Sequence replacements in a minibinder against a YueH-like protein

The target is a YueH-like protein from Bacillaceae.

Target sequence: MKVRKANIIHNGEEIRNVYIYENKKEEYILVAVPQLEWSKIIKYEEINDKTREHLQNSIAKRSNENIAISLSSKITQWILEM

Starting binder sequence: SSPEEAERLYRFMLPVIKLLAGGDPELESRLVEALDEAFARGIPSPEAVFKRIAKVLGDDDFDFDWDDDDSS

Folding the sequences together gives this model.
Amino acid sequence: MKVRKANIIHNGEEIRNVYIYENKKEEYILVAVPQLEWSKIIKYEEINDKTREHLQNSIAKRSNENIAISLSSKITQWILEM
Amino acid sequence: SSPEEAERLYRFMLPVIKLLAGGDPELESRLVEALDEAFARGIPSPEAVFKRIAKVLGDDDFDFDWDDDDSS
């Protein structure tokens, strides 16, 4: 499992840790942000050019648009680098 | 520590466990038991909880990285 530093600060709130668990055998990635009470499983087959938008929409339900834009971009980039 | 902090982390981990179990009730039960054991020692860090979860999933290569939970 990887822990990534988001370093996102918005309205005095800091999102520091993003937990990324990859299970290659079962072909999925779990992304979890405890500070937002948000998590999501992304199957390898679901990764496409719309993944960032899907993450953004999901995160926004637990936060705001500014955090969701920044965090979805960072998470998408980290998943692609795995 | 505060009951609110403990409840928040526990509530967060329950849906994560259900996602990881993928509808396997025996695996879900083992993951919930691991979560309960982690909390028996106080309020664990998210890293400590995920370490216990990964062990139940059979991921012995979970030992990672840069810092553990000492940055608390």
């Amino acid at each position: 499992m990887k822990v990534r530093k988001a370093n996102i600060i918005h309205n005095g709130e800091e999102i520091r840790n993003v937990y990324i668990y990859e299970n290659k055998k079962e072909e999925y990635i779990l992304v979890a942000v405890p500070q937002l009470e948000w998590s999501k499983i992304i199957k390898y087959e679901e990764i496409n050019d719309k993944t960032r938008e899907h993450l953004q929409n999901s995160i926004a339900k637990r936060s705001n648009e500014n955090i969701a834009i920044s965090l979805s971009s960072k998470i998408t980039q980290w998943i692609l680098e795995m | 520590s505060s009951p609110e902090e403990a409840e928040r982390l526990y509530r967060f981990m329950l849906p994560v466990i259900k996602l990881l179990a993928g509808g396997d009730p025996e695996l879900e039960s083992r993951l919930v038991e691991a979560l309960d054991e982690a909390f028996a020692r106080g309020i664990p860090s998210p890293e400590a909880v995920f370490k216990r979860i990964a062990k139940v999933l059979g991921d012995d290569d979970f030992d990672f990285d840069w810092d553990d939970d000492d940055s608390s």

All structures and outcomes described here are computed predictions, and none has been measured.

1. The first candidate carries the loop replacements W66S and S71E. In the starting binder, the initial baseline, Trp66 rests against target Val3 and Lys5, while Ser71 has no lasting contact. Once both are introduced, the design is predicted to be neither a tighter nor a weaker binder, and the baseline stands. Neither new residue engages the target, which suggests that the tryptophan ring contributes little.

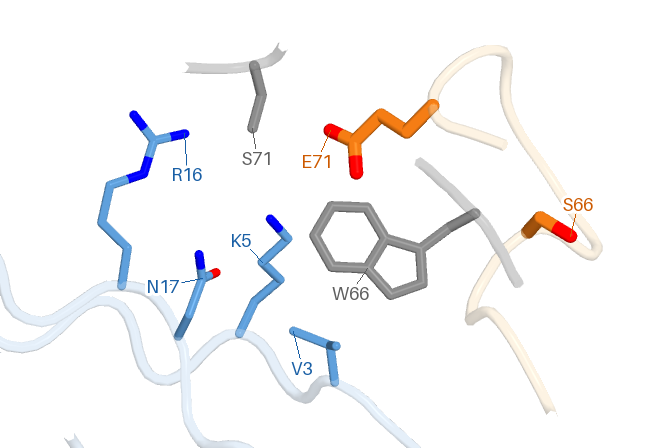
W66S and S71E with target Val3, Lys5, Arg16 and Asn17; old side chains are gray, new ones orange and target residues blue. Each close-up shows one of several predicted models, with close polar atoms joined by dashes; the discussion ignores those that don't recur across predictions.

2. R8A, E47D, F50A and D59N are combined. Binder Arg8 forms a salt bridge with target Glu37, Glu47 hydrogen-bonds to target Tyr19, Phe50 lies against target Met1 and Tyr19, and Asp59 hydrogen-bonds to target Tyr21. The predicted call is no real difference, and the baseline is kept. Ala8 and Asn59 disengage, Asp47 grazes target Val3, and Ala50 retains both partners. The binder adopts a different pose, so the lost contacts may still matter in the original one.

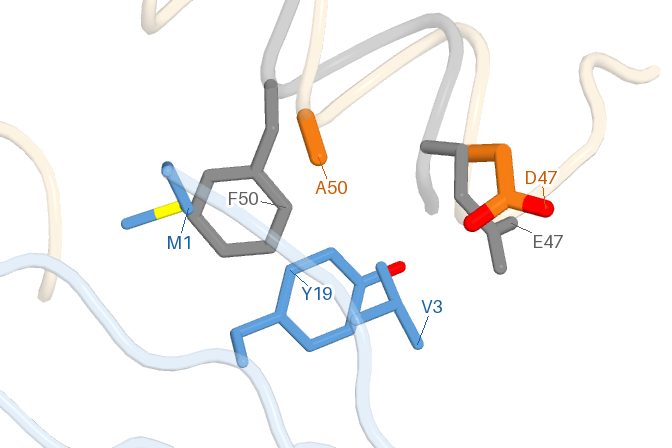
F50A and E47D with target Met1, Val3 and Tyr19, the old binder superposed on the new pose.

3. S72Q alters the binder's last residue, which has no stable target contact. It seems to leave predicted affinity intact and is not adopted. Gln72 is equally detached, as might be expected of a polar residue at a free chain end.

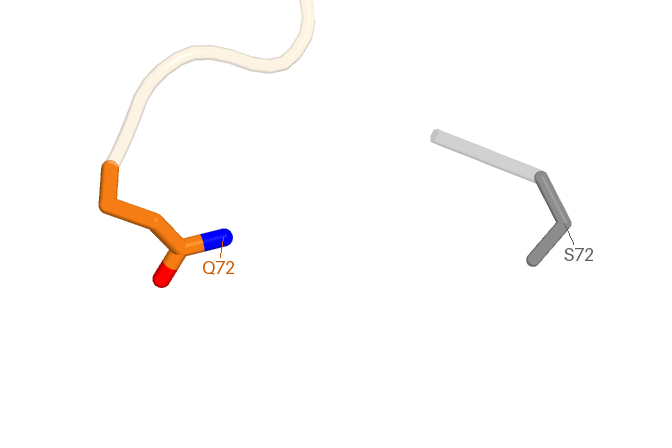
S72Q, with no target residue near enough to draw.

4. D68A removes a charge from the binder's terminal loop, where Asp68 makes no persistent contact. The variant's predicted grip on the target tightens, and it becomes the baseline. Ala68 has no steady partner in this candidate either, so the contacts do not explain the gain.

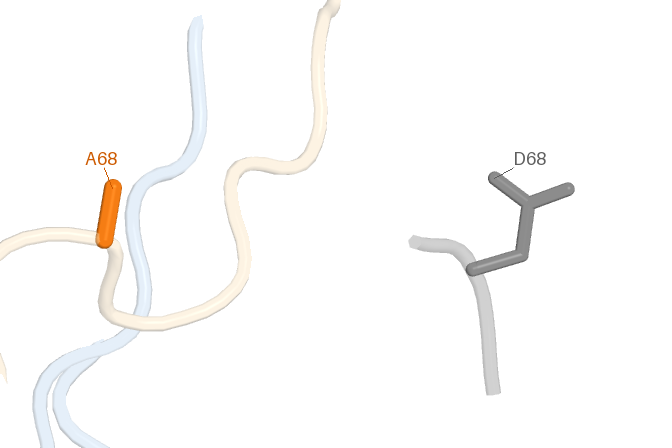
D68A, with no target residue within drawing range.

5. L57I and D67M change binder Leu57, which leans on target Tyr21 from helix 3, and loop residue Asp67, which brushes target Lys5. The pair is evaluated for its predicted effect on binding, and the call is unfavorable; the baseline stays. Met67 reaches target Arg4, but Ile57 loses its partner and binder Val16 separates from target Leu30. Isoleucine branches closer to the backbone and may reach the tyrosine less well, although neither replacement is tested alone.

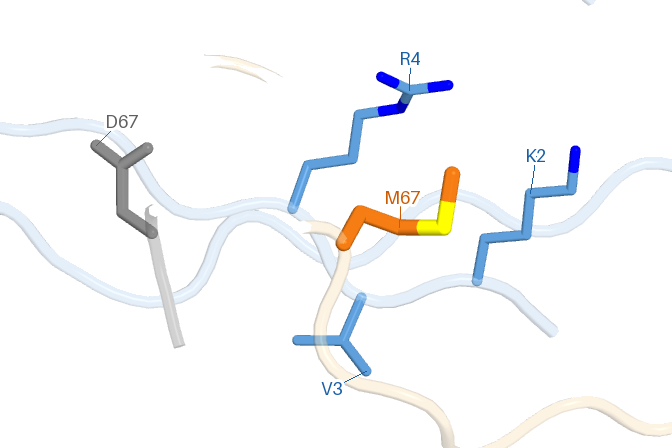
D67M with target Lys2, Val3 and Arg4, the old binder superposed on the new pose.

6. V16W, A54W, L57V and S72E come together. Binder Val16, in helix 1, contacts target Leu30 and Leu57 contacts target Tyr21, while Ala54 and Ser72 have no regular partners. Once these are introduced, the design becomes a much weaker binder in the prediction and is dropped. It cannot be placed reliably on the target. Two bulky tryptophans may crowd the helical face, and shortening residue 57 may add to the cost.

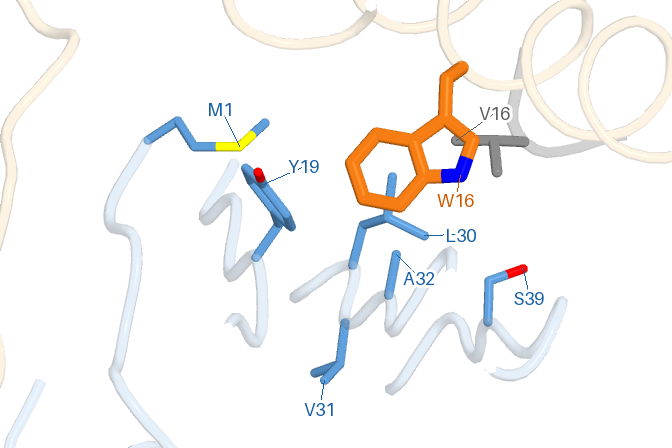
V16W with target Met1, Tyr19, Leu30, Val31, Ala32 and Ser39.

7. F12I and F50Y alter two binder aromatics. Phe12, in helix 1, covers target Ala32, Val33, Pro34, Glu37, Trp38 and Ser39, and Phe50, in helix 3, meets target Met1 and Tyr19. The computed call is far worse, leaving the baseline in place. No dependable binding arrangement emerges. Isoleucine may be unable to cover the ring's broad patch, or the added hydroxyl may be awkward to bury.

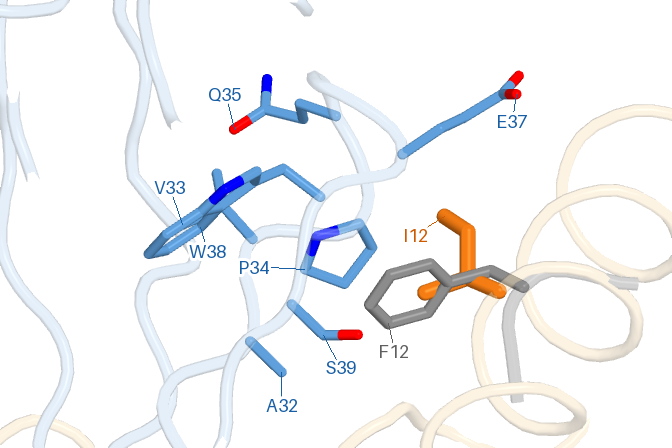
F12I superposed on the earlier pose, with target Ala32, Val33, Pro34, Gln35, Glu37, Trp38 and Ser39.

8. P46E is paired with S72Q. Binder Pro46, in helix 3, sits against target Tyr19, while Ser72 is unengaged. The pair seems to enhance predicted affinity and enters the baseline. Glu46 hydrogen-bonds to target Tyr19, taking over from binder Glu47, and also contacts target Pro34. Binder Leu19 gains target Leu30 and Phe50 gains target Ala32, while Phe12 loses target Val33. Since Gln72 remains free and was neutral alone, P46E is the likelier cause.

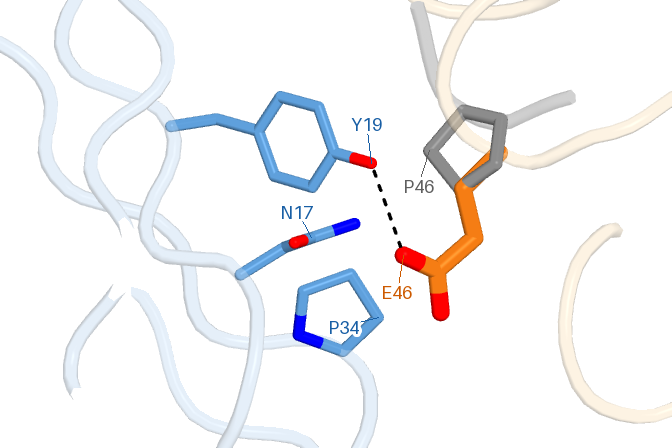
P46E with target Asn17, Tyr19 and Pro34.

9. E33A and E47A remove two binder carboxylates. Glu33, in helix 2, has no stable contact, and Glu47 now only skims target Tyr19. The variant's modelled grip neither tightens nor loosens, so it is not retained. Ala33 stays free and Ala47 skims the same ring. Binder Asp63 gains target Lys2, while binder Ala54 and Phe64 lose target Met1 and Val3, respectively. Neither removed charge appears necessary.

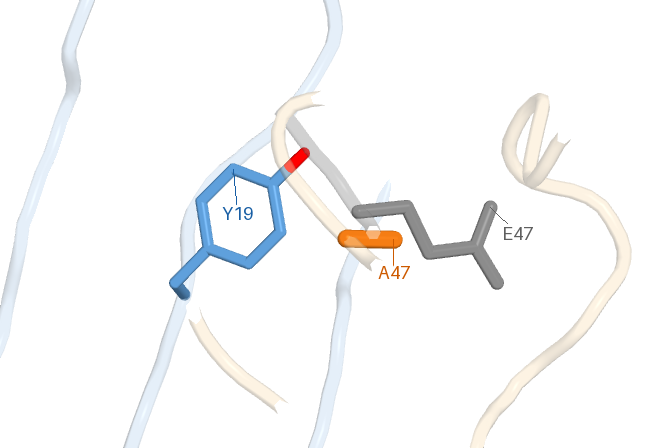
E47A with target Tyr19.

10. E47V and W66P replace binder Glu47, in marginal contact with target Tyr19, and Trp66, which has no lasting partner in this baseline. Evaluated for its computed effect on binding, the pair receives a favorable call and is carried forward. Val47 settles against target Tyr19, and Pro66 against target Arg4 and Lys5. Binder Asp63 gains contact with target Lys2 and a salt bridge to target Arg4. Valine plausibly offers the ring a better nonpolar surface, and proline may stiffen the loop after the binder's strand, but their shares are unresolved.

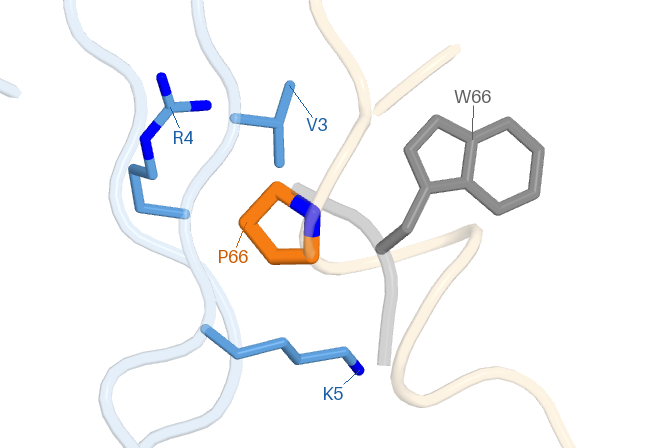
W66P with target Val3, Arg4 and Lys5.

11. R8E, L20R, D61G and D65K are combined. Binder Arg8 grazes target Glu37, Leu20 lies against target Tyr21 and Leu30, Asp61 shares a backbone hydrogen bond with target Met1, and Asp65 brushes target Val3 and Arg4. Once these are introduced, the design is expected to bind far more weakly and is discarded. Its position on the target is uncertain. Possible causes include a charge in a hydrophobic patch, a floppier backbone, and repulsion near target Glu37 and Arg4.

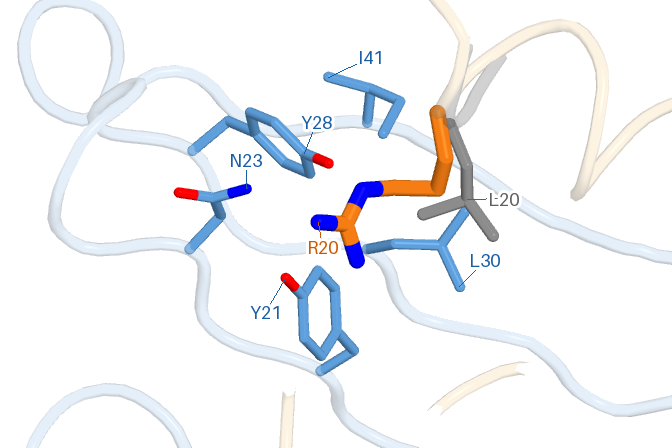
L20R superposed on the earlier pose, with target Tyr21, Asn23, Tyr28, Leu30 and Ile41.

12. D63E and F64V lie in the binder's strand. Asp63 makes backbone hydrogen bonds with target Met1 and Val3, touches target Lys2 and forms a salt bridge with target Arg4; Phe64 rests on target Val3. The predicted call is better, and both join the baseline. Glu63 keeps the backbone pairing but bridges to target Lys2, Val64 keeps its partner, and binder Leu19 gains target Ser39. The longer acid may suit the lysine, and valine generally favors strands; either could contribute.

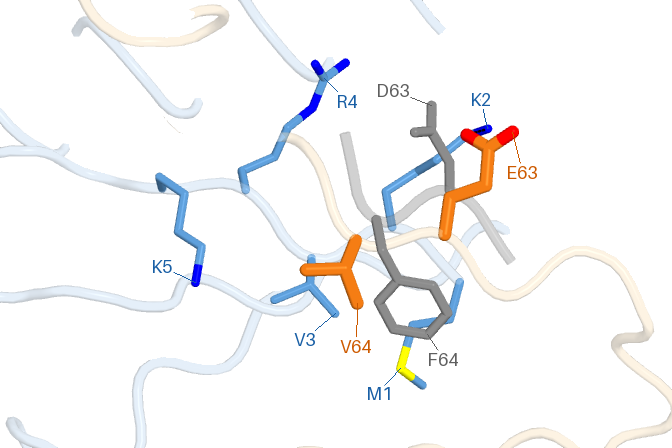
D63E and F64V with target Met1, Lys2, Val3, Arg4 and Lys5.

13. V32R, K51R, D67G and S71N span helix 2, helix 3 and the terminal loop. Of the old binder residues, only Asp67 reaches the target, lightly, at Lys5. The set seems to enhance modelled affinity and is adopted. The new residues add no contacts, but binder Leu9 gains target Pro34, and Asp65 gains target Val3 and a hydrogen bond to the backbone of target Lys5. Binder Leu19 releases target Ser39. The benefit looks indirect, perhaps with glycine letting the loop settle, and cannot be assigned to one replacement.

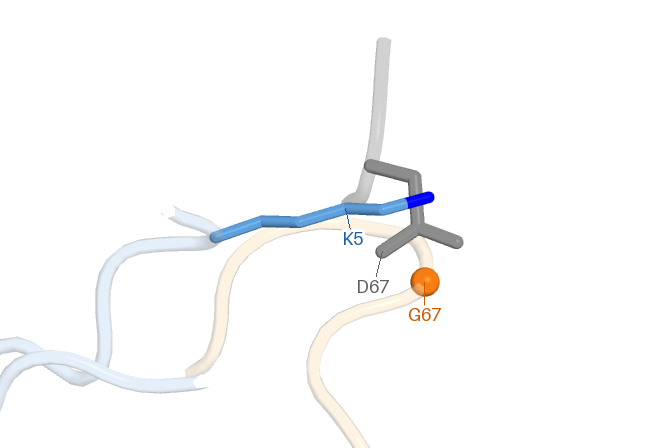
D67G with target Lys5.

14. V47L, F50P, D59L and E63I all affect the interface. Binder Val47 touches target Tyr19, and Phe50 touches target Met1, Tyr19, Ala32 and Pro34. Asp59 hydrogen-bonds to the backbone of target Met1 beside target Tyr21, while Glu63 pairs with the target strand and its Lys2. The variant's predicted grip loosens sharply, and the baseline holds. No trustworthy pose is obtained. Proline probably disturbs helix 3, and the nonpolar side chains at 59 and 63 cannot reproduce the acids' polar bonds.

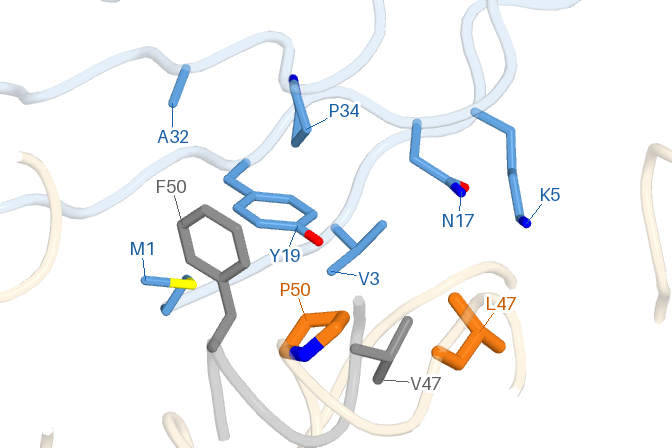
F50P and V47L with target Met1, Val3, Lys5, Asn17, Tyr19, Ala32 and Pro34.

15. F12Y adds a hydroxyl to binder Phe12, which contacts target Ala32, Pro34, Glu37, Trp38 and Ser39. It is evaluated for its predicted effect on binding, and the call is neutral, so Phe12 stays. Tyr12 hydrogen-bonds to the backbone of target Val33 and Trp38 but gives up target Ala32 and Ser39. The new bonds may simply offset the lost packing and the cost of stripping water from the hydroxyl.

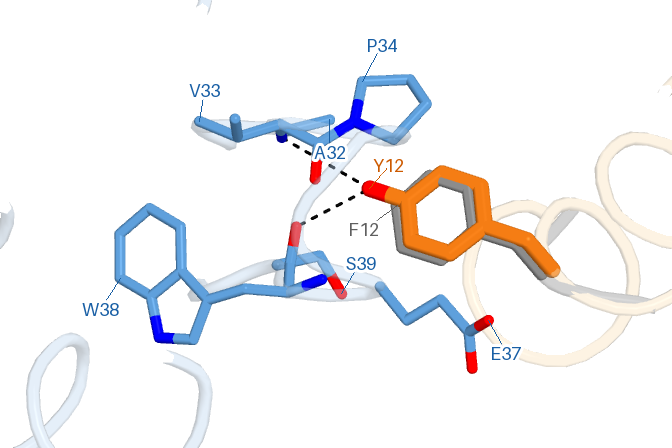
F12Y with target Ala32, Val33, Pro34, Glu37, Trp38 and Ser39.

16. V16M and F50Y enlarge binder Val16, next to target Leu30, and Phe50, set among target Met1, Tyr19, Ala32 and Pro34. Once both are introduced, the design becomes a far weaker binder by prediction and is set aside. Met16 keeps its partner and reaches target Ala32, which Tyr50 no longer touches. Binder Leu9 and Leu19 lose target Pro34 and Leu30, respectively. The larger side chains may compete for space and displace helix 1. This fits candidates 6 and 7, although none isolates either position.

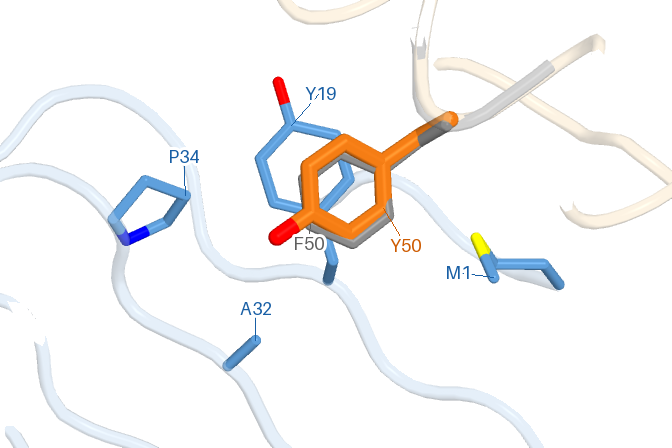
F50Y with target Met1, Tyr19, Ala32 and Pro34.

17. E63D and G67D restore two starting residues. Binder Glu63 pairs with the backbone of target Met1 and Val3 and bridges to target Lys2, while Gly67 grazes target Lys5. The computed call is worse, and the baseline is unchanged. Both positions keep their contacts, and Asp63 adds a salt bridge to target Arg4, but binder Asp65 loses its own bridge there and its packing against target Val3 and Arg4. The acids may compete for one arginine, or the loop may need glycine's flexibility.

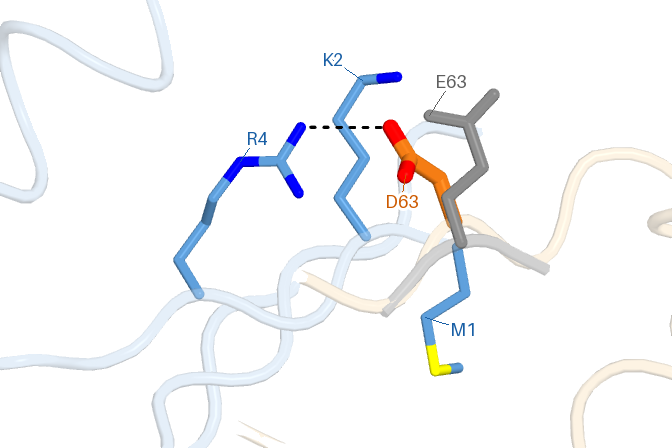
E63D with target Met1, Lys2 and Arg4.

18. F62D replaces a binder strand residue whose ring lies across target Met1 and Val3. It seems to diminish predicted affinity and is not kept. Asp62 only brushes target Met1. Binder Arg8 loses its salt bridge to target Glu37 and Leu19 loses target Leu30, although Leu20 gains target Tyr28 and Asp65 gains target Lys5. This single replacement suggests that position 62 needs nonpolar bulk, despite the target's positive charges nearby.

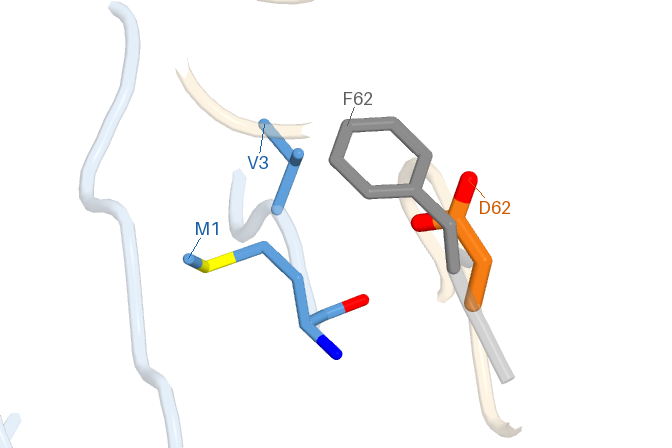
F62D with target Met1 and Val3.

19. E46D and V64P change binder Glu46, which hydrogen-bonds to target Tyr19 and touches target Pro34, and Val64, which rests on target Val3. The variant's expected grip loosens, and the baseline remains. Asp46 keeps its contacts and adds a hydrogen bond to target Asn17, but Pro64 scarcely reaches its partner. Binder Val47 trades packing against target Tyr19 for a backbone hydrogen bond, and binder Leu9 and Phe50 lose target Pro34. Proline may distort the strand, or the shorter acid may pull helix 3 out of position.

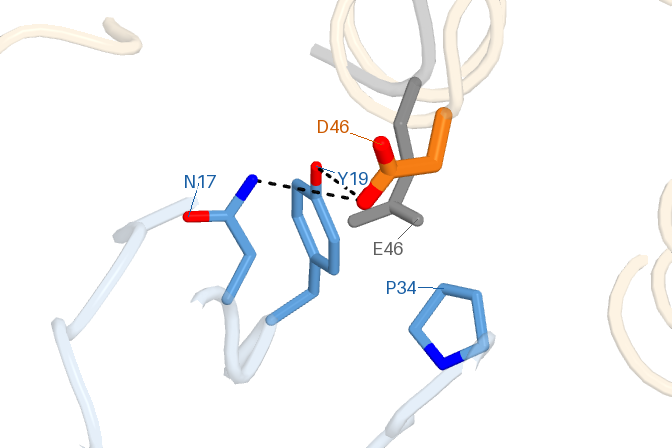
E46D with target Asn17, Tyr19 and Pro34.

The best design overall is candidate 13, which is predicted to bind far better than the starting binder and has a confidently modelled interface. It carries V32R, P46E, E47V, K51R, D63E, F64V, W66P, D67G, D68A, S71N and S72Q.

Final binder sequence: SSPEEAERLYRFMLPVIKLLAGGDPELESRLREALDEAFARGIPSEVAVFRRIAKVLGDDDFEVDPGADDNQ

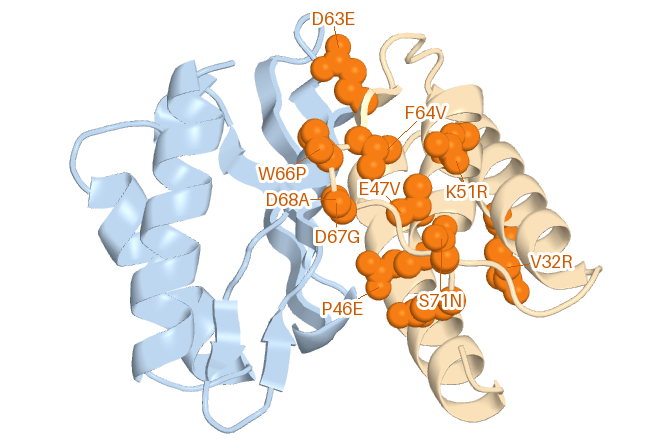
The final complex, with the target pale blue, the binder pale orange and side chains that differ from the start as orange spheres.

The predictions favor a closely fitted hydrophobic face on the binder's helices. Position 12 suits Phe or Tyr against target Pro34, Glu37 and Trp38. A compact Val16, with Leu19, Leu20 and Leu57, covers the patch formed by target Tyr21, Leu30 and Ile41. Around target Tyr19, the preferred binder set is a hydrogen-bonding Glu46 with nonpolar Val47 and Phe50.

They also favor a binder strand that pairs with the backbone of target Met1 and Val3 and alternates acidic with nonpolar side chains. Binder Asp61, Glu63 and Asp65 meet target Lys2 and Arg4, while Phe62 and Val64 cover target Met1 and Val3. Binder Asp59 adds a hydrogen bond just ahead of this segment, and Pro66, Gly67 and Ala68 are the preferred continuation.

The clearest thing to avoid is aspartate at binder position 62. On the less certain evidence of combined replacements, the predictions also disfavor larger residues at 16 and 50, β-branched ones at 12 and 57, arginine at 20, proline at 50 or 64, and loss of the acids along the strand.